Side-chain changes in a minibinder against the spore protease YyaC

The binder covers a patch of helices and adjoining loops on YyaC, a spore protease from Paenibacillus. This surface mixes hydrophobic side chains with charged and polar groups.

Target sequence: MTAQENTLEGVKISGIKTKEELMTTLLSLIPGSLNVNDIVFLCIGTDRCTGDSLGPFVGTYLTGLGYKNVVGTIDEPAHAINLTEKLTQLPIGKEVIAIDATLGQLAYVGSMTAYKGSIKPGGGVKRTDLPYVGHYCVTGVVNVGGCREIDVLHTTRLSGVIKMAQEITSALVDVFPLESELSLRKVRDRLRYSRGGGVRLE

Starting binder, 82 residues: MTEEERNRPVTLTYTKTVTIDGVTIKFTKTSLLDSQKKLRTLSLEVEDDSDAPVSDKKVEEAMHQVRLDAAKQAIAVKKARQ

In silico complex, binder last:
Amino acid sequence: MTAQENTLEGVKISGIKTKEELMTTLLSLIPGSLNVNDIVFLCIGTDRCTGDSLGPFVGTYLTGLGYKNVVGTIDEPAHAINLTEKLTQLPIGKEVIAIDATLGQLAYVGSMTAYKGSIKPGGGVKRTDLPYVGHYCVTGVVNVGGCREIDVLHTTRLSGVIKMAQEITSALVDVFPLESELSLRKVRDRLRYSRGGGVRLE
Amino acid sequence: MTEEERNRPVTLTYTKTVTIDGVTIKFTKTSLLDSQKKLRTLSLEVEDDSDAPVSDKKVEEAMHQVRLDAAKQAIAVKKARQ
Repeated sequence: MTAQENTLEGVKISGIKTKEELMTTLLSLIPGSLNVNDIVFLCIGTDRCTGDSLGPFVGTYLTGLGYKNVVGTIDEPAHAINLTEKLTQLPIGKEVIAIDATLGQLAYVGSMTAYKGSIKPGGGVKRTDLPYVGHYCVTGVVNVGGCREIDVLHTTRLSGVIKMAQEITSALVDVFPLESELSLRKVRDRLRYSRGGGVRLE
Repeated sequence: MTEEERNRPVTLTYTKTVTIDGVTIKFTKTSLLDSQKKLRTLSLEVEDDSDAPVSDKKVEEAMHQVRLDAAKQAIAVKKARQ
């Protein structure tokens, strides 16, 4: 069951377990007037440990699908050492959607959290010297926090991180479809966009 | 419902019609719930009854609502097949 809490920056919805729940949460938090051209995905983390690779995998998947507004991938991560520089390179006037891994309570491991507001990057590694970033945030609880967190991040099973990255990516592409999927408006003709193995009208 | 029937792929269709700037617009979102219970969007079709201009912003907001309502339908179908 999802949980909701109020923060100084807005409503926070935790315990999201499926793509569909994440989709409905994001569609409820983000104004319907924002489309893919109004946003930047900031995918925080690094592949140096499996537990911090969630963001980089999401960024890599989005880039592979044709998204251009992505910062942070496996090959070019946005991580603690370079984050301040990456932030100065973000497009002016766009809304930032931050994606990051975190450590949490055992009951929430494998679940996602979404909210309107900023995040302090590296919540899974207890960094206190980094700025808050983002206008909307998605975090995934990759493992249990509290004790031996560096060891926990290194031993987090990659399969769980990849599964969660795929769920997050799938939700994001449905919330913010590429313009080529949406630019055709038809009168009486049946033109279709397909996102999978379905019929293609390209 | 048997386990085989619960796992059979099913196509989900959500349709909504709205009037925007005097133009009737029909949205049809088609999705596949596959044998692994994964949801995948197949298409979002938009049909206008007129070539008259309509506000792109209002159309985007309507499509946003269609996606939200289609996702709620998919959640309900998945729960019914558990």

Every structure and binding effect described here is computed, and none is measured. Each variant makes one change to the parent, the best design so far, and is compared with it.

1. What happens on changing leucine 68 to lysine, in the binder's second helix? Result: Predicted affinity decreases, and Leu68 stays. The leucine rests against target Thr24 and Leu27, whereas the lysine variant cannot be placed reliably on the target. A charged group probably suits this partly hydrophobic spot poorly.

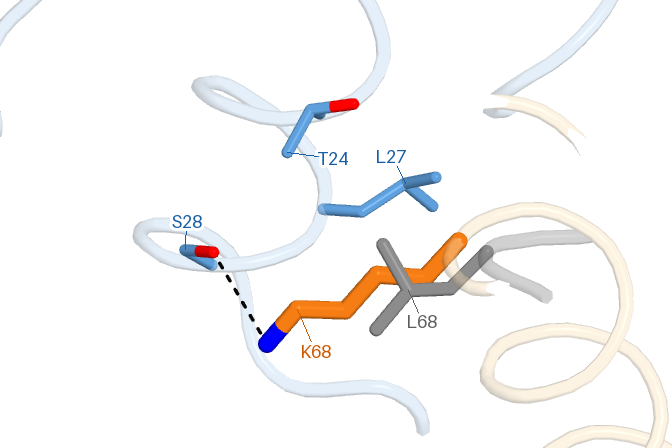
Leucine 68 to lysine near target Thr24, Leu27 and Ser28, with the old side chain gray, the new one orange and target residues blue. Dashes in these pictures mark polar contacts in a single prediction; the text counts only contacts that most of the models share.

2. What does changing valine 54 to aspartate do in a binder loop? Result: Predicted affinity is about the same, so the parent is kept. Neither side chain holds a lasting contact with the target. The binder shifts and its Lys38 loses a salt bridge to target Glu167, with no evident net cost.

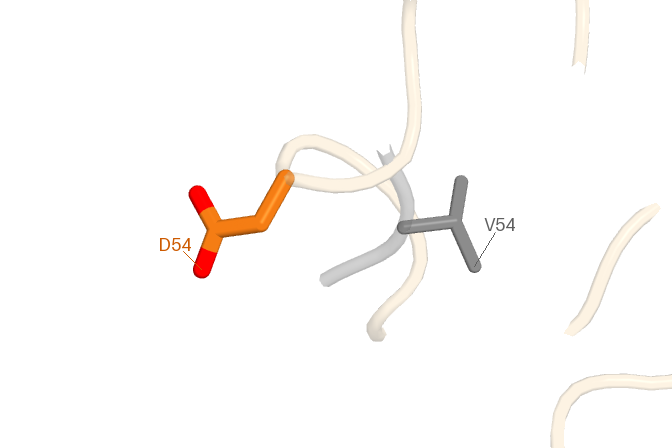
Valine 54 to aspartate, with the old binder overlaid on the new pose and no target residue close enough to draw.

3. How does the design respond to changing glutamate 60 to glutamine, in the second helix? Result: Predicted affinity increases greatly, and this variant becomes the parent. Glutamate hydrogen bonds to target Asn35; glutamine keeps that bond and also packs against Asn35 as the binder shifts. A neutral amide can both donate and accept hydrogen bonds, which may suit this target loop better than a carboxylate does.

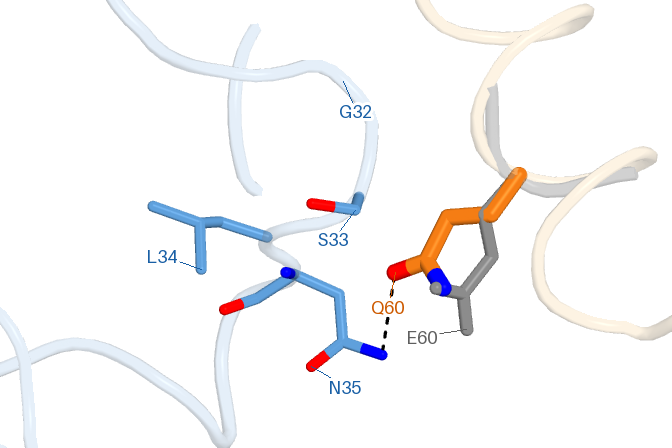
Glutamate 60 to glutamine beside target Gly32, Ser33, Leu34 and Asn35.

4. What follows from changing histidine 64 to phenylalanine, one turn along that helix? Result: There is a large decrease in predicted affinity, so His64 remains. Histidine hydrogen bonds to the backbone of target Leu27 and Ile30 and lies against Leu27 and Gly32. Phenylalanine offers a ring without the nitrogens for those bonds, which may be why no dependable binding pose emerges.

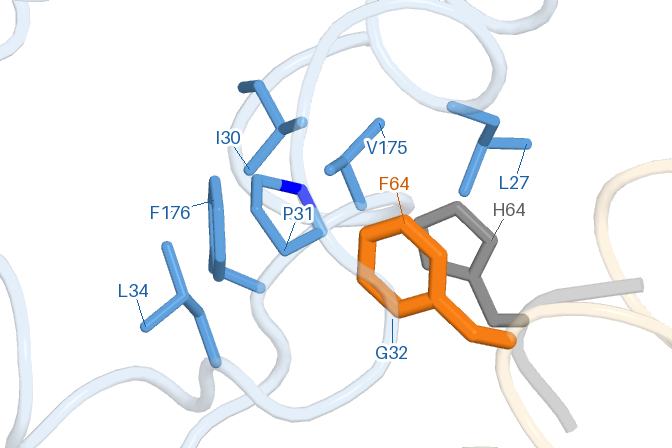
Histidine 64 to phenylalanine among target residues including Leu27, Ile30 and Gly32.

5. What is the effect of changing lysine 57 to histidine, early in the second helix? Result: Predicted affinity decreases, and the parent keeps Lys57. Lysine lies against target Ser33, while histidine finds no regular partner in the shifted complex. The shorter, stiffer side chain may lack the reach.

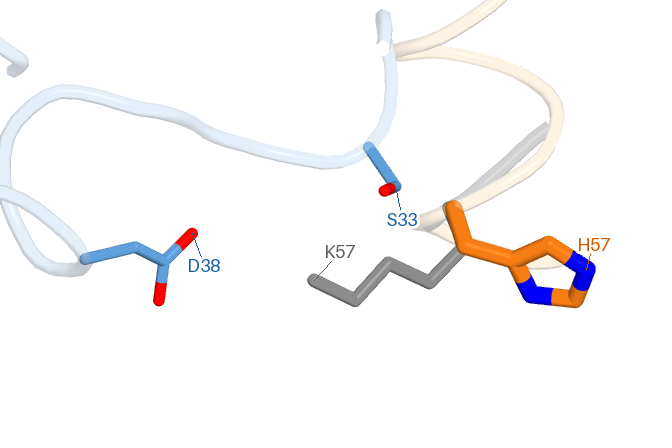
Lysine 57 to histidine near target Ser33 and Asp38.

6. How does changing histidine 64 to arginine turn out? Result: Predicted affinity decreases sharply, and the change is dropped. In place of histidine's bonds to the backbone of target Leu27 and Ile30, there is no trustworthy bound arrangement. Arginine can donate hydrogen bonds too, so its length, shape or charge is the likely problem.

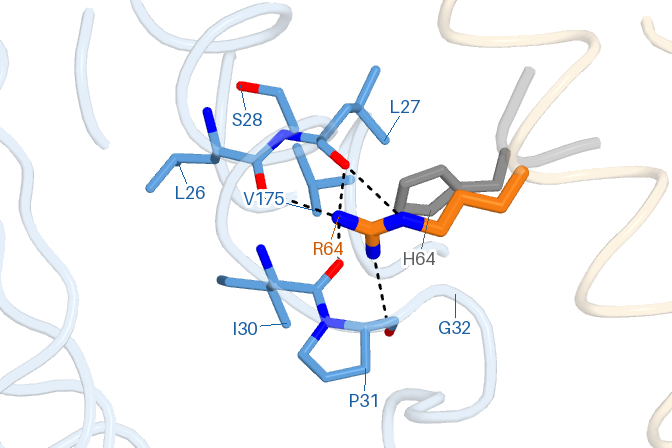
Histidine 64 to arginine beside the target stretch from Leu26 to Gly32.

7. What comes of changing valine 46 to alanine, in the binder's third strand? Result: A large increase in predicted affinity makes this the new parent. Valine packs against target Leu184, while alanine only grazes Leu184 and Val187. As the binder moves, its Lys78 gains packing against target Glu20, its Leu39 loses packing there, and its Glu61 loses contact with target Ser33. A smaller side chain might let the binder settle better, but the contacts do not explain so large a gain.

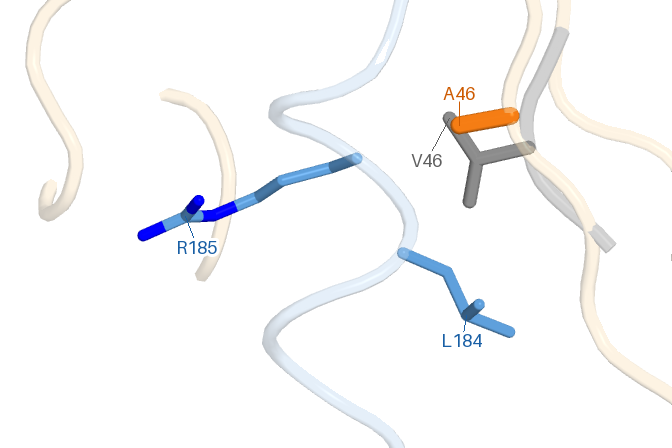
Valine 46 to alanine near target Leu184 and Arg185.

8. What does changing leucine 39 to tyrosine do in the same strand? Result: Predicted affinity increases, and Tyr39 is carried forward. The backbone hydrogen bond to target Lys19 persists, and the tyrosine adds packing against target Lys19, Glu20 and Met23. Its broad ring plausibly covers the methionine and the nonpolar stems of the charged residues, outweighing the packing on Glu20 that binder Lys78 loses in the shift.

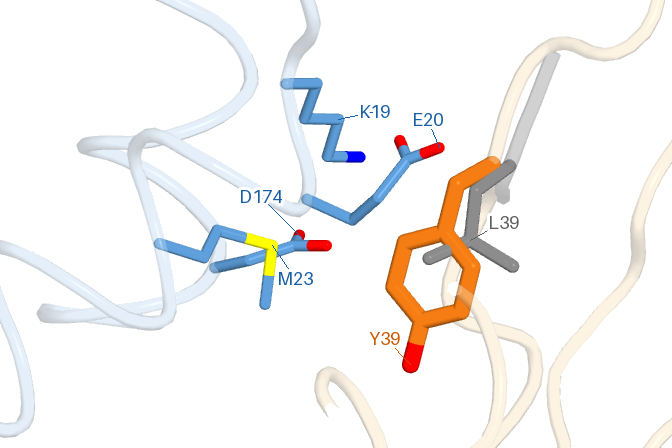
Leucine 39 to tyrosine with target Lys19, Glu20, Met23 and Asp174.

9. What happens on changing aspartate 56 to alanine, in the second helix? Result: Predicted affinity holds roughly level, and the parent stands. The pose moves, but neither residue engages the target consistently, so this charge appears to matter little for binding.

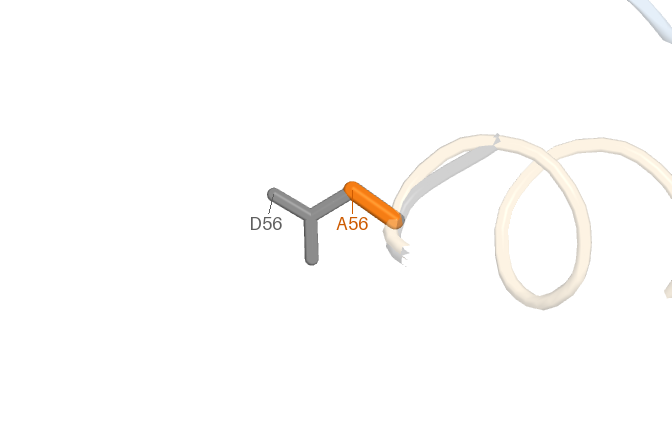
Aspartate 56 to alanine, with no target residue near enough to show.

10. How does the design respond to changing leucine 68 to tryptophan? Result: Predicted affinity decreases greatly, so Leu68 is retained. Tryptophan keeps leucine's contacts with target Thr24 and Leu27 and adds a hydrogen bond to the Thr24 backbone. However, the binder shifts, and its Gln60 loses the hydrogen bonds it makes in the current parent to the backbone of target Gly32 and Ser33. The bulky ring seems to gain a local bond at the expense of the wider fit.

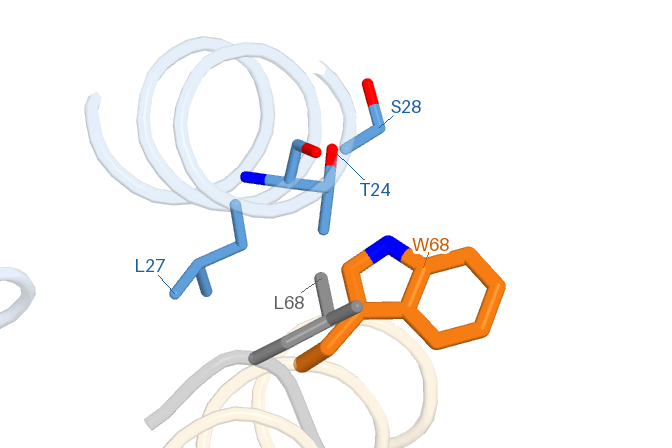
Leucine 68 to tryptophan next to target Thr24, Leu27 and Ser28.

11. What follows from changing lysine 38 to leucine, in the third strand? Result: The variant shows a steep decrease in predicted affinity and is set aside. Lysine's salt bridge to target Glu167 gives way to leucine packing against target Tyr61, Gln166 and Thr169. The repositioned binder forms salt bridges from its Lys29 and Arg40 to target Asp174 and Glu181, respectively, but its Tyr39 loses hold of target Lys19 and Glu20. The new contacts apparently cannot make up for the old ones.

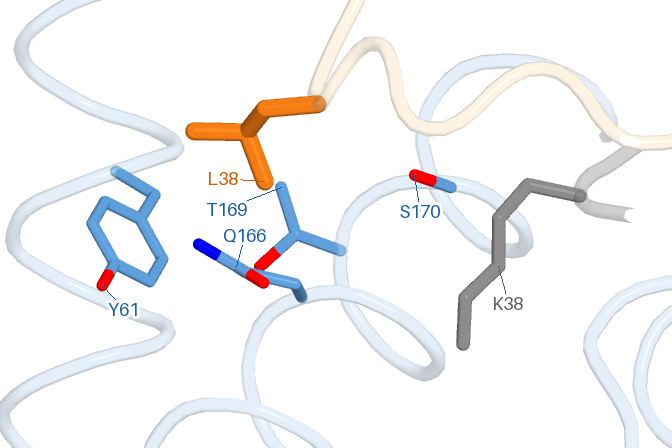
Lysine 38 to leucine near target Tyr61, Gln166, Thr169 and Ser170, with the old binder overlaid on the new pose.

12. What is the effect of changing valine 59 to methionine, in the second helix? Result: Predicted affinity is essentially unchanged, and Val59 stays. Valine has no stable target contact, whereas the longer methionine reaches target Arg185. With the shift, binder Leu44 also packs against target Leu182 and hydrogen bonds through its backbone to target Ser183. The contacts leave the lack of benefit unexplained.

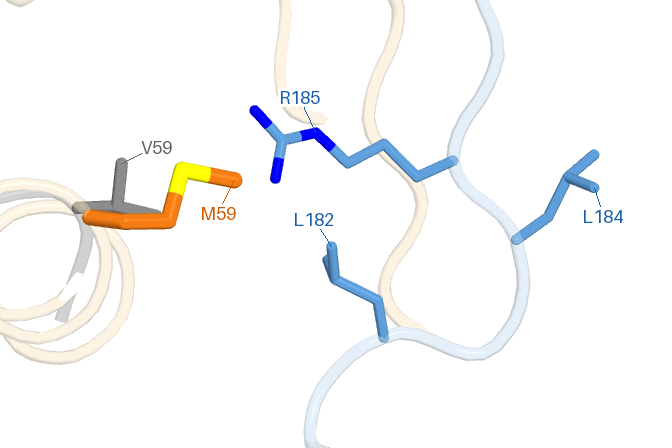
Valine 59 to methionine near target Leu182, Leu184 and Arg185.

13. How does changing aspartate 48 to proline, in the third strand, turn out? Result: The parent is kept, as predicted affinity hardly moves. Neither residue stays in touch with the target. The pose adjusts so that binder Glu45 forms a salt bridge with target Arg190 and binder Glu47 meets target Leu191, but these additions seem to bring little.

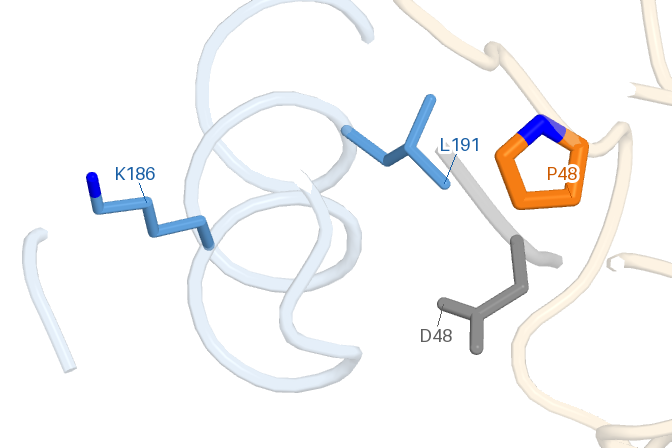
Aspartate 48 to proline near target Lys186 and Leu191.

14. What comes of changing glutamine 60 to leucine? Result: Predicted affinity decreases by a wide margin, and Gln60 remains. Glutamine hydrogen bonds to target Asn35 and to the backbone of target Gly32 and Ser33, while leucine only brushes these residues. Binder Val59 gains packing against target Leu184 in the shifted pose, but losing the amide's bonds probably costs much more.

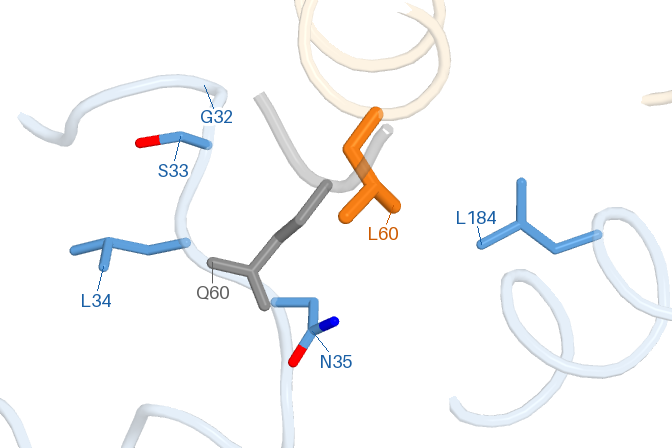
Glutamine 60 to leucine with target residues including Gly32, Ser33, Asn35 and Leu184.

15. What does changing glutamate 61 to arginine do in the second helix? Result: No appreciable difference appears in predicted affinity, so Glu61 is kept. Both residues lie against target Gly32, despite a shift in pose. Tolerance of a charge reversal suggests that this contact depends little on charge.

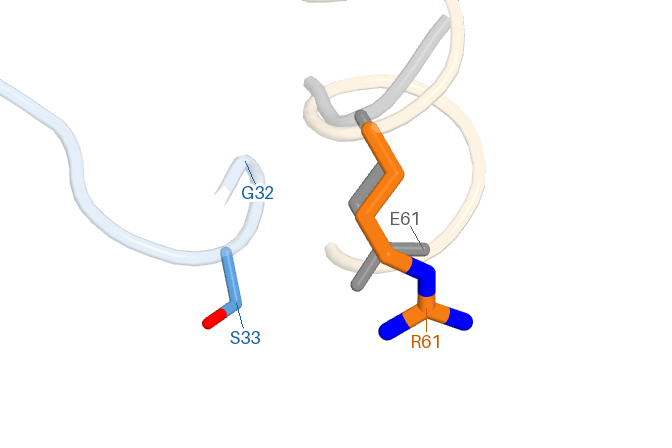
Glutamate 61 to arginine beside target Gly32 and Ser33.

16. What happens on changing histidine 64 to arginine in a parent that now carries Ala46 and Tyr39? Result: Predicted affinity again decreases greatly, and His64 stays. Histidine still bonds to the backbone of target Leu27 and Ile30, while the arginine variant has no reliable placement. Gains elsewhere apparently do not compensate for losing this fit.

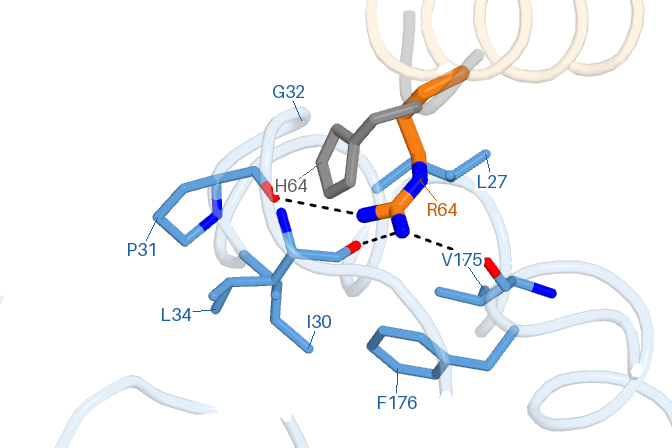
Histidine 64 to arginine among target residues including Leu27, Ile30, Gly32 and Phe176.

The best design combines glutamate 60 to glutamine, valine 46 to alanine and leucine 39 to tyrosine. Its predicted affinity is far higher than that of the start, and its interface is modelled with confidence.

Final binder: MTEEERNRPVTLTYTKTVTIDGVTIKFTKTSLLDSQKKYRTLSLEAEDDSDAPVSDKKVQEAMHQVRLDAAKQAIAVKKARQ

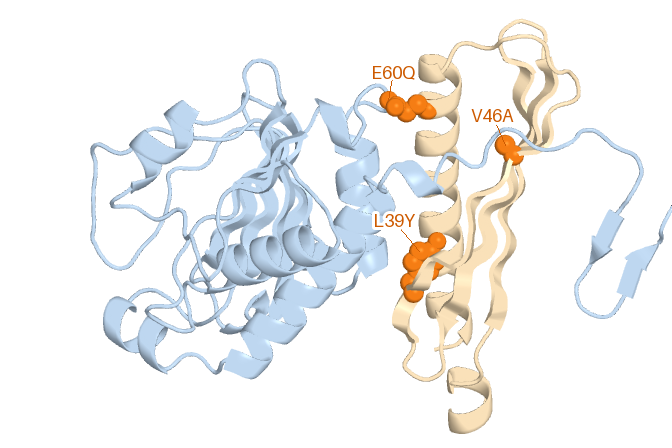
The whole final complex, with the target pale blue, the binder pale orange and the side chains that differ from the start as orange spheres.

Against this target, the predictions favor a binder helix with precisely placed polar groups: histidine at 64 for the backbone of target Leu27 and Ile30, and glutamine at 60 for target Gly32, Ser33 and Asn35. Binder position 68 does best with a medium-sized hydrophobic residue, leucine, against target Thr24 and Leu27, and position 57 prefers lysine to histidine. On the binder strand, they favor lysine at 38 opposite target Glu167, tyrosine at 39 over target Lys19, Glu20 and Met23, and a small alanine at 46. Binder Thr41, Glu45, Arg67, Ala71, Ile75 and Lys78 also contact the target, but no variant tests them.

The predictions argue against phenylalanine or arginine at binder position 64, leucine or glutamate at 60, lysine or tryptophan at 68, and leucine at 38. The changes tried at 48, 54, 56, 59 and 61 make little difference, even where they add contacts, so an added contact is best judged by how the whole interface responds.